Engineer: The target is the ISMbov1 transposase from Mycoplasmatota, possibly just one domain of it: MVGKYRKRTLKTQKSSLKNAIPIHQRPEEANNRTTEGHYELDTVIGKREDKYCLVTLLDRKSRRLYSVRSLKTSLAVKEALIKIIKNNALKIKTLTIDNGSENVLLHEVINQNNLYKCDTYCSYQKGSIENIHRHIRRYIAKGISMNKFSEEKIQIIINRINEYLLLISK

The starting design is a 71-residue minibinder: QKYGISPEDAVRIVIGMVEAIIILDSGDNEAALRQLDKVEREYAEAVAQMSPEQKRIYDAGMAELRALVSQ

Co-folded model of the target and the binder:
């Protein structure tokens, strides 16, 4: 028996980061925020010693933010995305991610034709509203330990963000 | 139309409210209440500029937080 067989049987060589489409090829309706269902995934890291982070999903049109607490591994981030989709009955048309190694398994949830990756500094390129969301999320992470802060309190914070930031988008 | 709240002031209000929740989670209910009072005081002019819909959302959110702190 010689070496590897045909590469088409080894799906592990296709990762979300290798095969994700560059963000400049994202559909115009996602770029100009005219249609719901175009999401951005972010991983909000708390303190360095924490085992947990927040996985957040933001709809580019509605600005609605969803989150769950997650371990920092690629498998946990995949499971966090599944939880957010299931718990909120989301229909995801496109998903935009950054190049973080925790994002390598997301193609197992989102069709690779709908998976986009940012350039470096993606949040700075996305405009002032996304910068506001990122700023708030970083402030939250700076202020709490993800290991100790309850999921209930996190959801209360997310609810406050969703209420105010929806008003800003109008 | 009246001017609505600026994005910068909305962010600062949300951060102030989140800070009160963090203080509450540390167990200091009186400090959490003082933080909510501080938000109301510091952003009184910004709140006065809110549309009626923004004001309802702000008032409901503040009432929810004050009730949470009072438990």
């Amino acid at each position: 028996m010689v070496g590897k067989y045909r590469k088409r049987t080894l799906k592990t060589q296709k990762s979300s980061l290798k095969n994700a489409i560059p963000i400049h090829q994202r559909p115009e309706e996602a770029n100009n925020r005219t249609t719901e269902g175009h999401y951005e995934l972010d991983t909000v890291i708390g303190k360095r010693e924490d085992k947990y982070c927040l996985v957040t999903l933001l709809d580019r049109k509605s600005r609605r933010l969803y989150s769950v607490r997650s371990l920092k591994t690629s498998l946990a981030v995949k499971e966090a995305l599944i939880k957010i989709i299931k718990n909120n009955a989301l229909k995801i048309k496109t998903l935009t991610i950054d190049n973080g190694s925790e994002n390598v398994l997301l193609h197992e949830v989102i069709n690779q034709n709908n998976l986009y990756k940012c350039d470096t500094y993606c949040s700075y390129q996305k405009g002032s509203i996304e910068n506001i969301h990122r700023h708030i999320r970083r402030y939250i992470a700076k202020g709490i330990s993800m290991n100790k802060f309850s999921e209930e309190k996190i959801q209360i914070i997310i609810n406050r963000i969703n209420e105010y930031l929806l008003l800003i988008s109008k | 139309q009246k001017y609505g709240i600026s994005p910068e002031d909305a962010v600062r209000i949300v951060i102030g409210m989140v800070e009160a929740i963090i203080i509450l989670d540390s167990g200091d209910n009186e400090a959490a209440l003082r933080q909510l009072d501080k938000v109301e005081r510091e952003y009184a002019e910004a709140v006065a500029q809110m549309s009626p819909e923004q004001k309802r959302i702000y008032d409901a959110g503040m009432a929810e937080l004050r009730a949470l702190v009072s438990q």

Where do they meet?

Analyst: Every structure and binding effect here is computed, not measured. On binder helix 1, Val11, Val14, Ile15, Val18, Ile21 and Ile22 cover a largely hydrophobic target surface that includes Ile132, Ile136, Tyr139, Phe149 and Tyr164. Helix 3 rests against target Ile156, Glu163 and Leu167. Binder Asp25 and Glu64 form salt bridges with target Lys153 and Arg160, respectively. Residues numbered above 71 are always the target's.

Engineer: Binder Ile22 touches target Gly143, Ile144 and Phe149. Does swapping isoleucine 22 to proline improve recognition?

Analyst: No, predicted recognition worsens, and the binder cannot be placed reliably. Proline lacks a backbone amide hydrogen and probably disrupts helix 1. The starting design remains the parent.

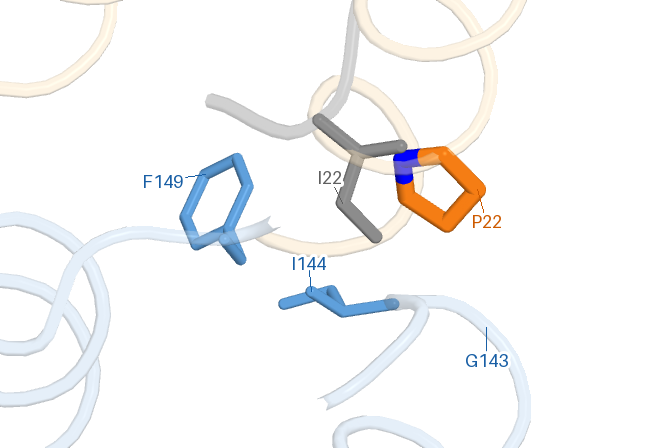
Isoleucine 22 to proline, with the old side chain gray, the new one orange, and target Gly143, Ile144 and Phe149 blue. Dashes in these pictures mark polar contacts in a single prediction; the description keeps to bonds found in a majority of the models.

Engineer: Binder Met17 grazes target Arg160. Is methionine 17 to tryptophan better, worse or a tie?

Analyst: A predicted tie, so the parent stays. The ring lies against Arg160 and binder Ile22 reaches Tyr139, but binder Val11 loses Ile136. These changes may cancel.

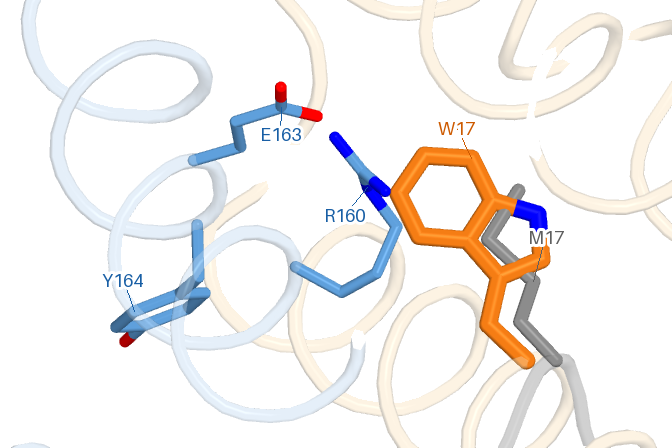
Methionine 17 to tryptophan, beside target Arg160, Glu163 and Tyr164.

Engineer: Binder Val11 sits against target Ile132 and Ile136. Might the valine 11 to glutamine variant bind more poorly?

Analyst: No, it is expected to bind far better, and it becomes the parent. Gln11 keeps Ile132 and reaches Tyr164. Binder Val14, Ile15 and Val18 gain Ile132, His135 and Ile136, respectively, while Ile22 loses Gly143. Glutamine is longer and more comfortable in a helix than valine, which may help helix 1 settle.

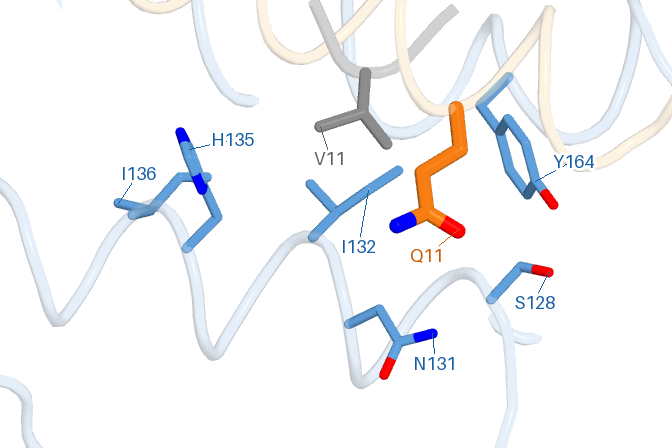
Valine 11 to glutamine, among target Ile132, His135, Ile136 and Tyr164.

Engineer: Binder Met17 still only brushes target Arg160. Does methionine 17 to lysine improve recognition?

Analyst: No, predicted recognition is about the same, and methionine stays. Lysine lies along Arg160 and forms a salt bridge with Glu163, but binder Ile21 and Leu24 lose Lys153. Those losses, or the cost of shedding water, may offset the new pairing.

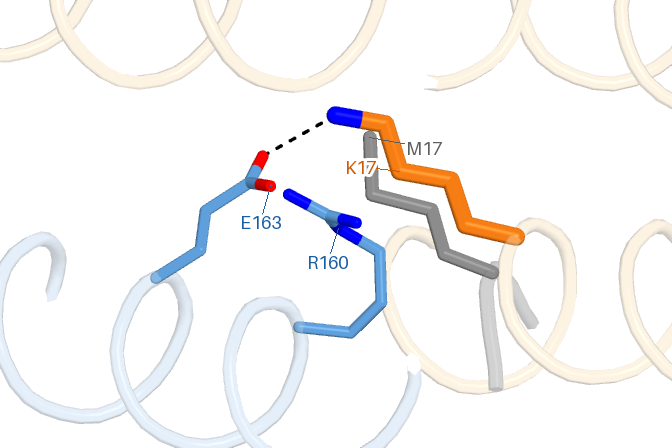
Methionine 17 to lysine, beside target Arg160 and Glu163.

Engineer: Binder Tyr58, on helix 3, just reaches target Leu167. How would you tag tyrosine 58 to tryptophan: better, worse or tie?

Analyst: Worse, by prediction. Tryptophan meets Tyr164 and makes a backbone hydrogen bond with it, but the binder shifts, and its Ala10 and Gln11 lose that tyrosine. The larger ring seems to compete with helix 1 for it.

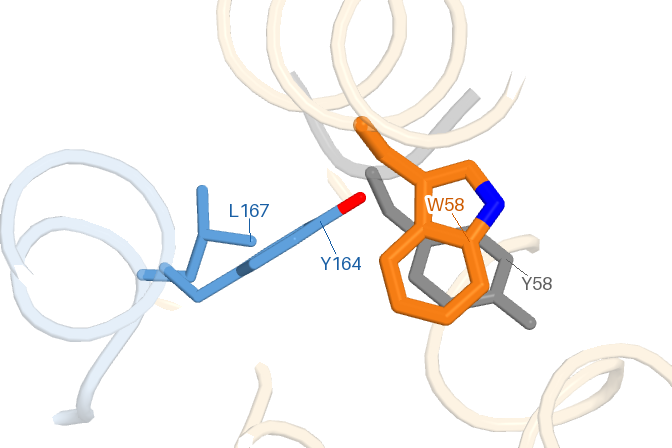
Tyrosine 58 to tryptophan, near target Tyr164 and Leu167.

Engineer: Binder Val14 nestles against target Ile132, Arg160 and Tyr164. Might valine 14 to phenylalanine weaken binding?

Analyst: Yes, much poorer binding is expected. The ring keeps Arg160 and Tyr164 and reaches Ile136, Ile140 and Ile161, yet binder Ile15 loses His135, and Val18 loses Ile136 and Ile157. Bulk at this central position probably unsettles the neighboring packing.

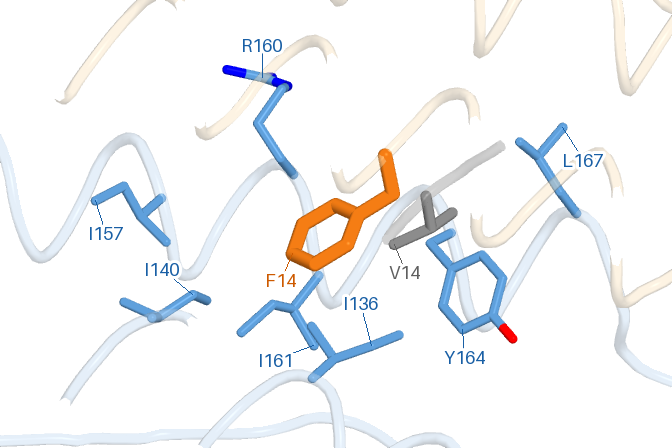
Valine 14 to phenylalanine, among target Ile136, Ile140, Arg160, Ile161 and Tyr164.

Engineer: Binder Lys38, on helix 2, has no lasting contact with the target. Does lysine 38 to glutamate improve recognition?

Analyst: No, predicted recognition worsens. Glutamate makes no lasting contact either, while binder Val14 loses Ile132 and Val18 loses Ile136. The contacts don't explain how the swap causes this.

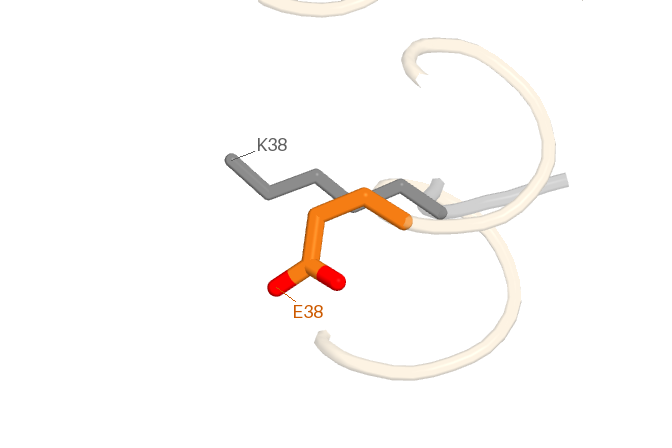
Lysine 38 to glutamate, with no target residue close enough to draw.

Engineer: Binder Gln11 lies against target Ile132 and Tyr164. Better, worse or tie for glutamine 11 to phenylalanine?

Analyst: Worse in the prediction, so glutamine stays. The ring keeps Tyr164 but trades Ile132 for His135. The contacts that binder Val14, Ile15 and Val18 gained with glutamine disappear, suggesting that a flexible polar chain fits here better than a rigid ring.

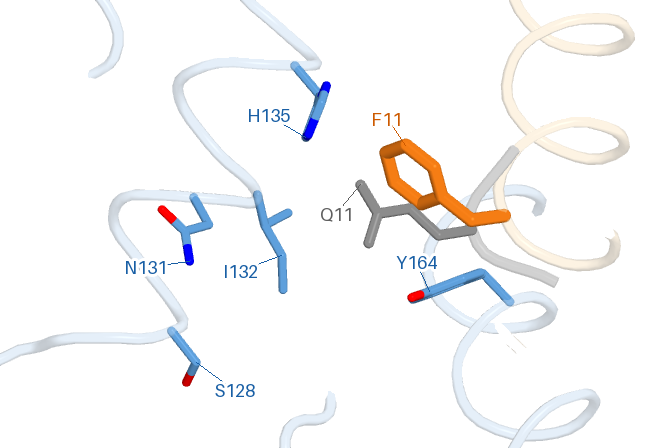
Glutamine 11 to phenylalanine, near target Ile132, His135 and Tyr164.

Engineer: Binder Ile15 leans on target His135. Might the isoleucine 15 to aspartate variant bind more poorly?

Analyst: No, better binding is predicted, and Asp15 joins Gln11 in the parent. It forms a salt bridge with Arg138 and a hydrogen bond with Tyr139. Binder Gln11 leaves Ile132 for those same partners, and Val14 also meets Tyr139. The carboxylate probably anchors a polar cluster worth more than the hydrophobic contacts given up.

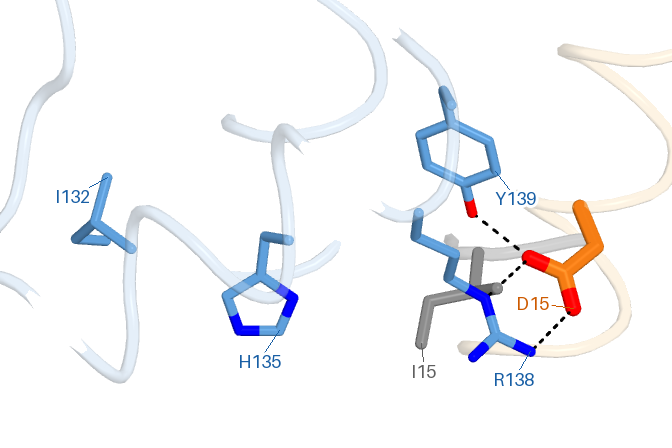
Isoleucine 15 to aspartate, with target Ile132, His135, Arg138 and Tyr139.

Engineer: Binder Leu68 rests on target Ile156. Which tag fits leucine 68 to tyrosine: better, worse or tie?

Analyst: A computed tie, so leucine stays. Tyrosine keeps Ile156 and adds Glu152, while binder Ile21 and Leu65 lose Arg160. This end of helix 3 appears to have room for a ring without profiting from it.

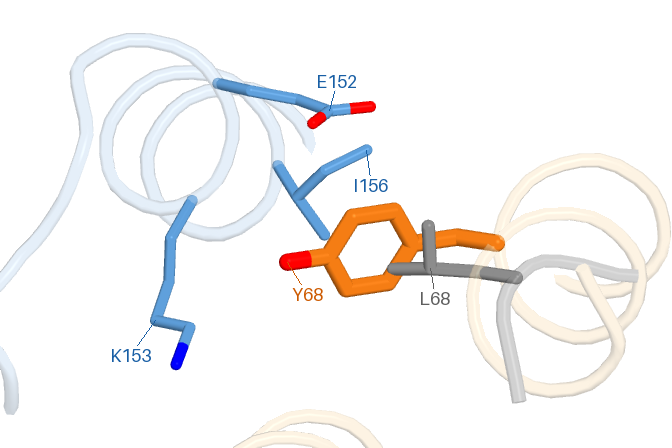
Leucine 68 to tyrosine, near target Glu152, Lys153 and Ile156.

Engineer: Binder Asp15 pairs with target Arg138 and Tyr139. Might aspartate 15 to asparagine weaken binding?

Analyst: Yes, far poorer binding is expected. Asparagine holds neither partner, and binder Gln11 loses Arg138 too. Aspartate and asparagine are nearly the same size, so the negative charge is probably what matters.

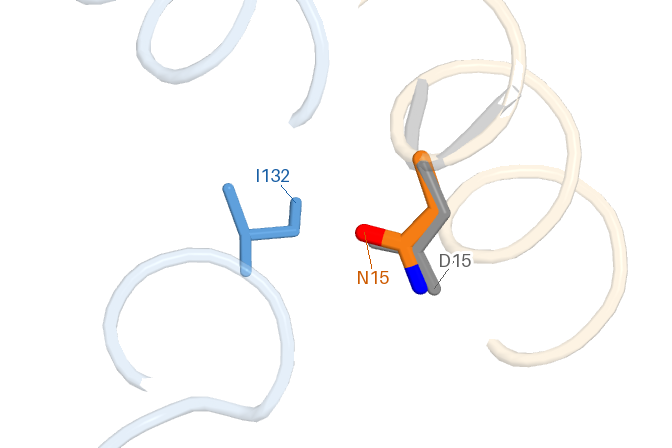
Aspartate 15 to asparagine, with the old binder laid onto the new pose and target Ile132 drawn.

Engineer: In the current parent, binder Ile22 no longer touches the target consistently. Does isoleucine 22 to asparagine improve recognition?

Analyst: Yes, predicted recognition improves, and the swap is carried forward. Asn22 hydrogen-bonds to Lys153, and binder Ile21 now rests against that lysine. An idle hydrophobic group apparently gives way to a useful polar one that, unlike proline, preserves backbone hydrogen bonding.

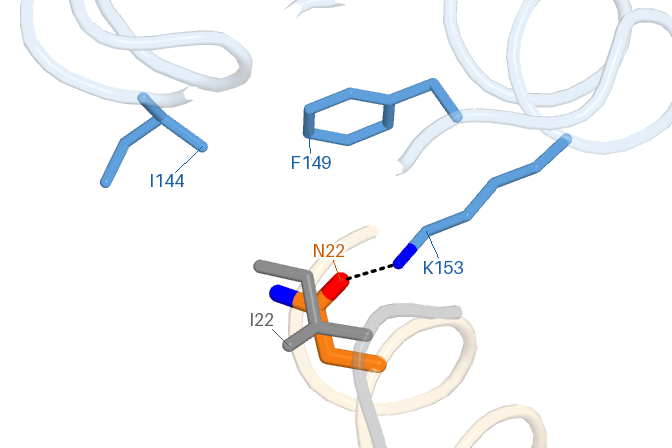
Isoleucine 22 to asparagine, with target Ile144, Phe149 and Lys153.

Engineer: Binder Leu65 lies against target Arg160. Is leucine 65 to phenylalanine better, worse or a tie?

Analyst: The prediction is far worse. The ring touches both Ile156 and Arg160, but binder Ile21 loses Arg160 and Glu64 loses its hydrogen bond to Asn159. It likely crowds the place where binder helices 1 and 3 converge on the arginine.

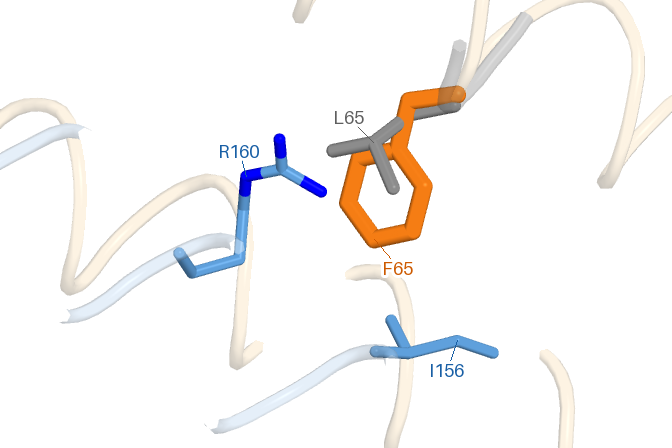
Leucine 65 to phenylalanine, beside target Ile156 and Arg160.

Engineer: Binder Val14 now contacts target Tyr139, Arg160 and Tyr164. Might the valine 14 to glutamine variant bind more poorly?

Analyst: No, similar binding is expected, and valine stays. Glutamine keeps Tyr164 and hydrogen-bonds to Arg160 and Glu163, while binder Met17 loses Glu163 and Ile21 loses Lys153 and Arg160. A flexible chain seems to fit where phenylalanine fits poorly, with its new bonds only repaying the lost packing.

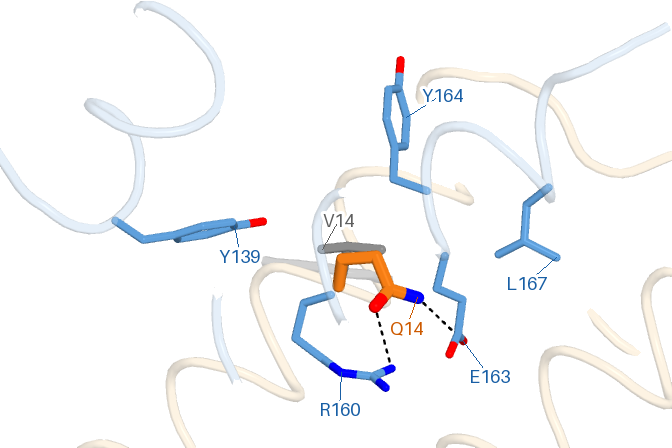
Valine 14 to glutamine, among target Tyr139, Arg160, Glu163 and Tyr164.

Engineer: Binder Ala10 tucks against target Tyr164 and Leu167. Does alanine 10 to phenylalanine improve recognition?

Analyst: No, predicted recognition worsens sharply. No trustworthy arrangement of the complex emerges, so there are no new contacts to read. A space that suits a methyl group probably cannot take a ring.

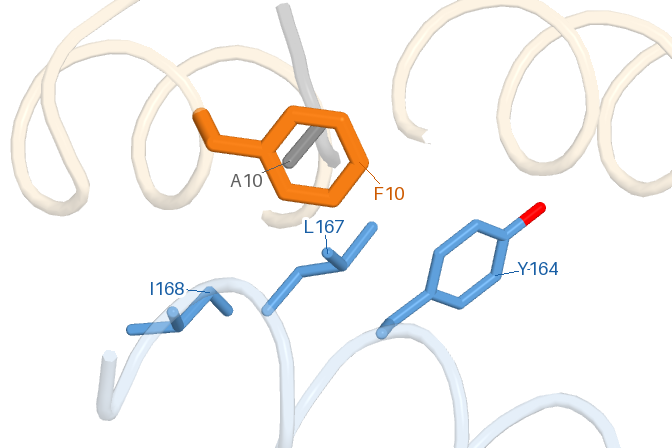
Alanine 10 to phenylalanine, near target Tyr164, Leu167 and Ile168.

Engineer: Which design is best overall?

Analyst: The one combining valine 11 to glutamine, isoleucine 15 to aspartate and isoleucine 22 to asparagine. Its interface is confidently modelled, and it is predicted to bind far better than the start. Its sequence is: QKYGISPEDAQRIVDGMVEAINILDSGDNEAALRQLDKVEREYAEAVAQMSPEQKRIYDAGMAELRALVSQ

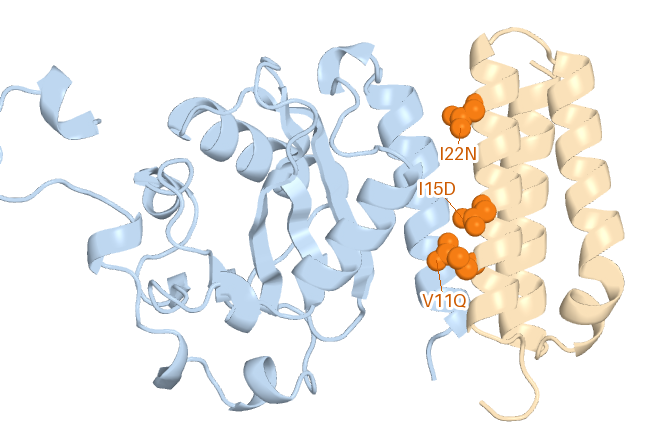
The whole final complex, with the target pale blue, the binder pale orange, and the changed side chains Gln11, Asp15 and Asn22 as orange spheres.

Engineer: What does this target want from a binder?

Analyst: The predictions favor a compact hydrophobic center with polar contacts on either side. On binder helix 1, they favor glutamine at 11 and negatively charged aspartate at 15, facing target Arg138 and Tyr139. Farther along, Asn22 and Asp25 offer target Lys153 a hydrogen bond and a salt bridge.

In the modelled center, binder Ala10, Val14, Val18 and Ile21 cover target Tyr139, Ile156, Arg160, Tyr164 and Leu167. Helix 3 adds hydrophobic Ile57, Leu65 and Leu68, with Glu64 bonding to target Asn159 and Arg160, and Gln54 to the backbone of Leu167. Positions 18, 21, 25, 54, 57 and 64 are never varied, so their preferences remain open.

Binder positions 17 and 68 tolerate the swaps tried, as 14 tolerates glutamine, without predicted gain. The predictions disfavor phenylalanine at 10, 11, 14 or 65, tryptophan at 58, proline at 22, glutamate at 38, and losing the charge at 15.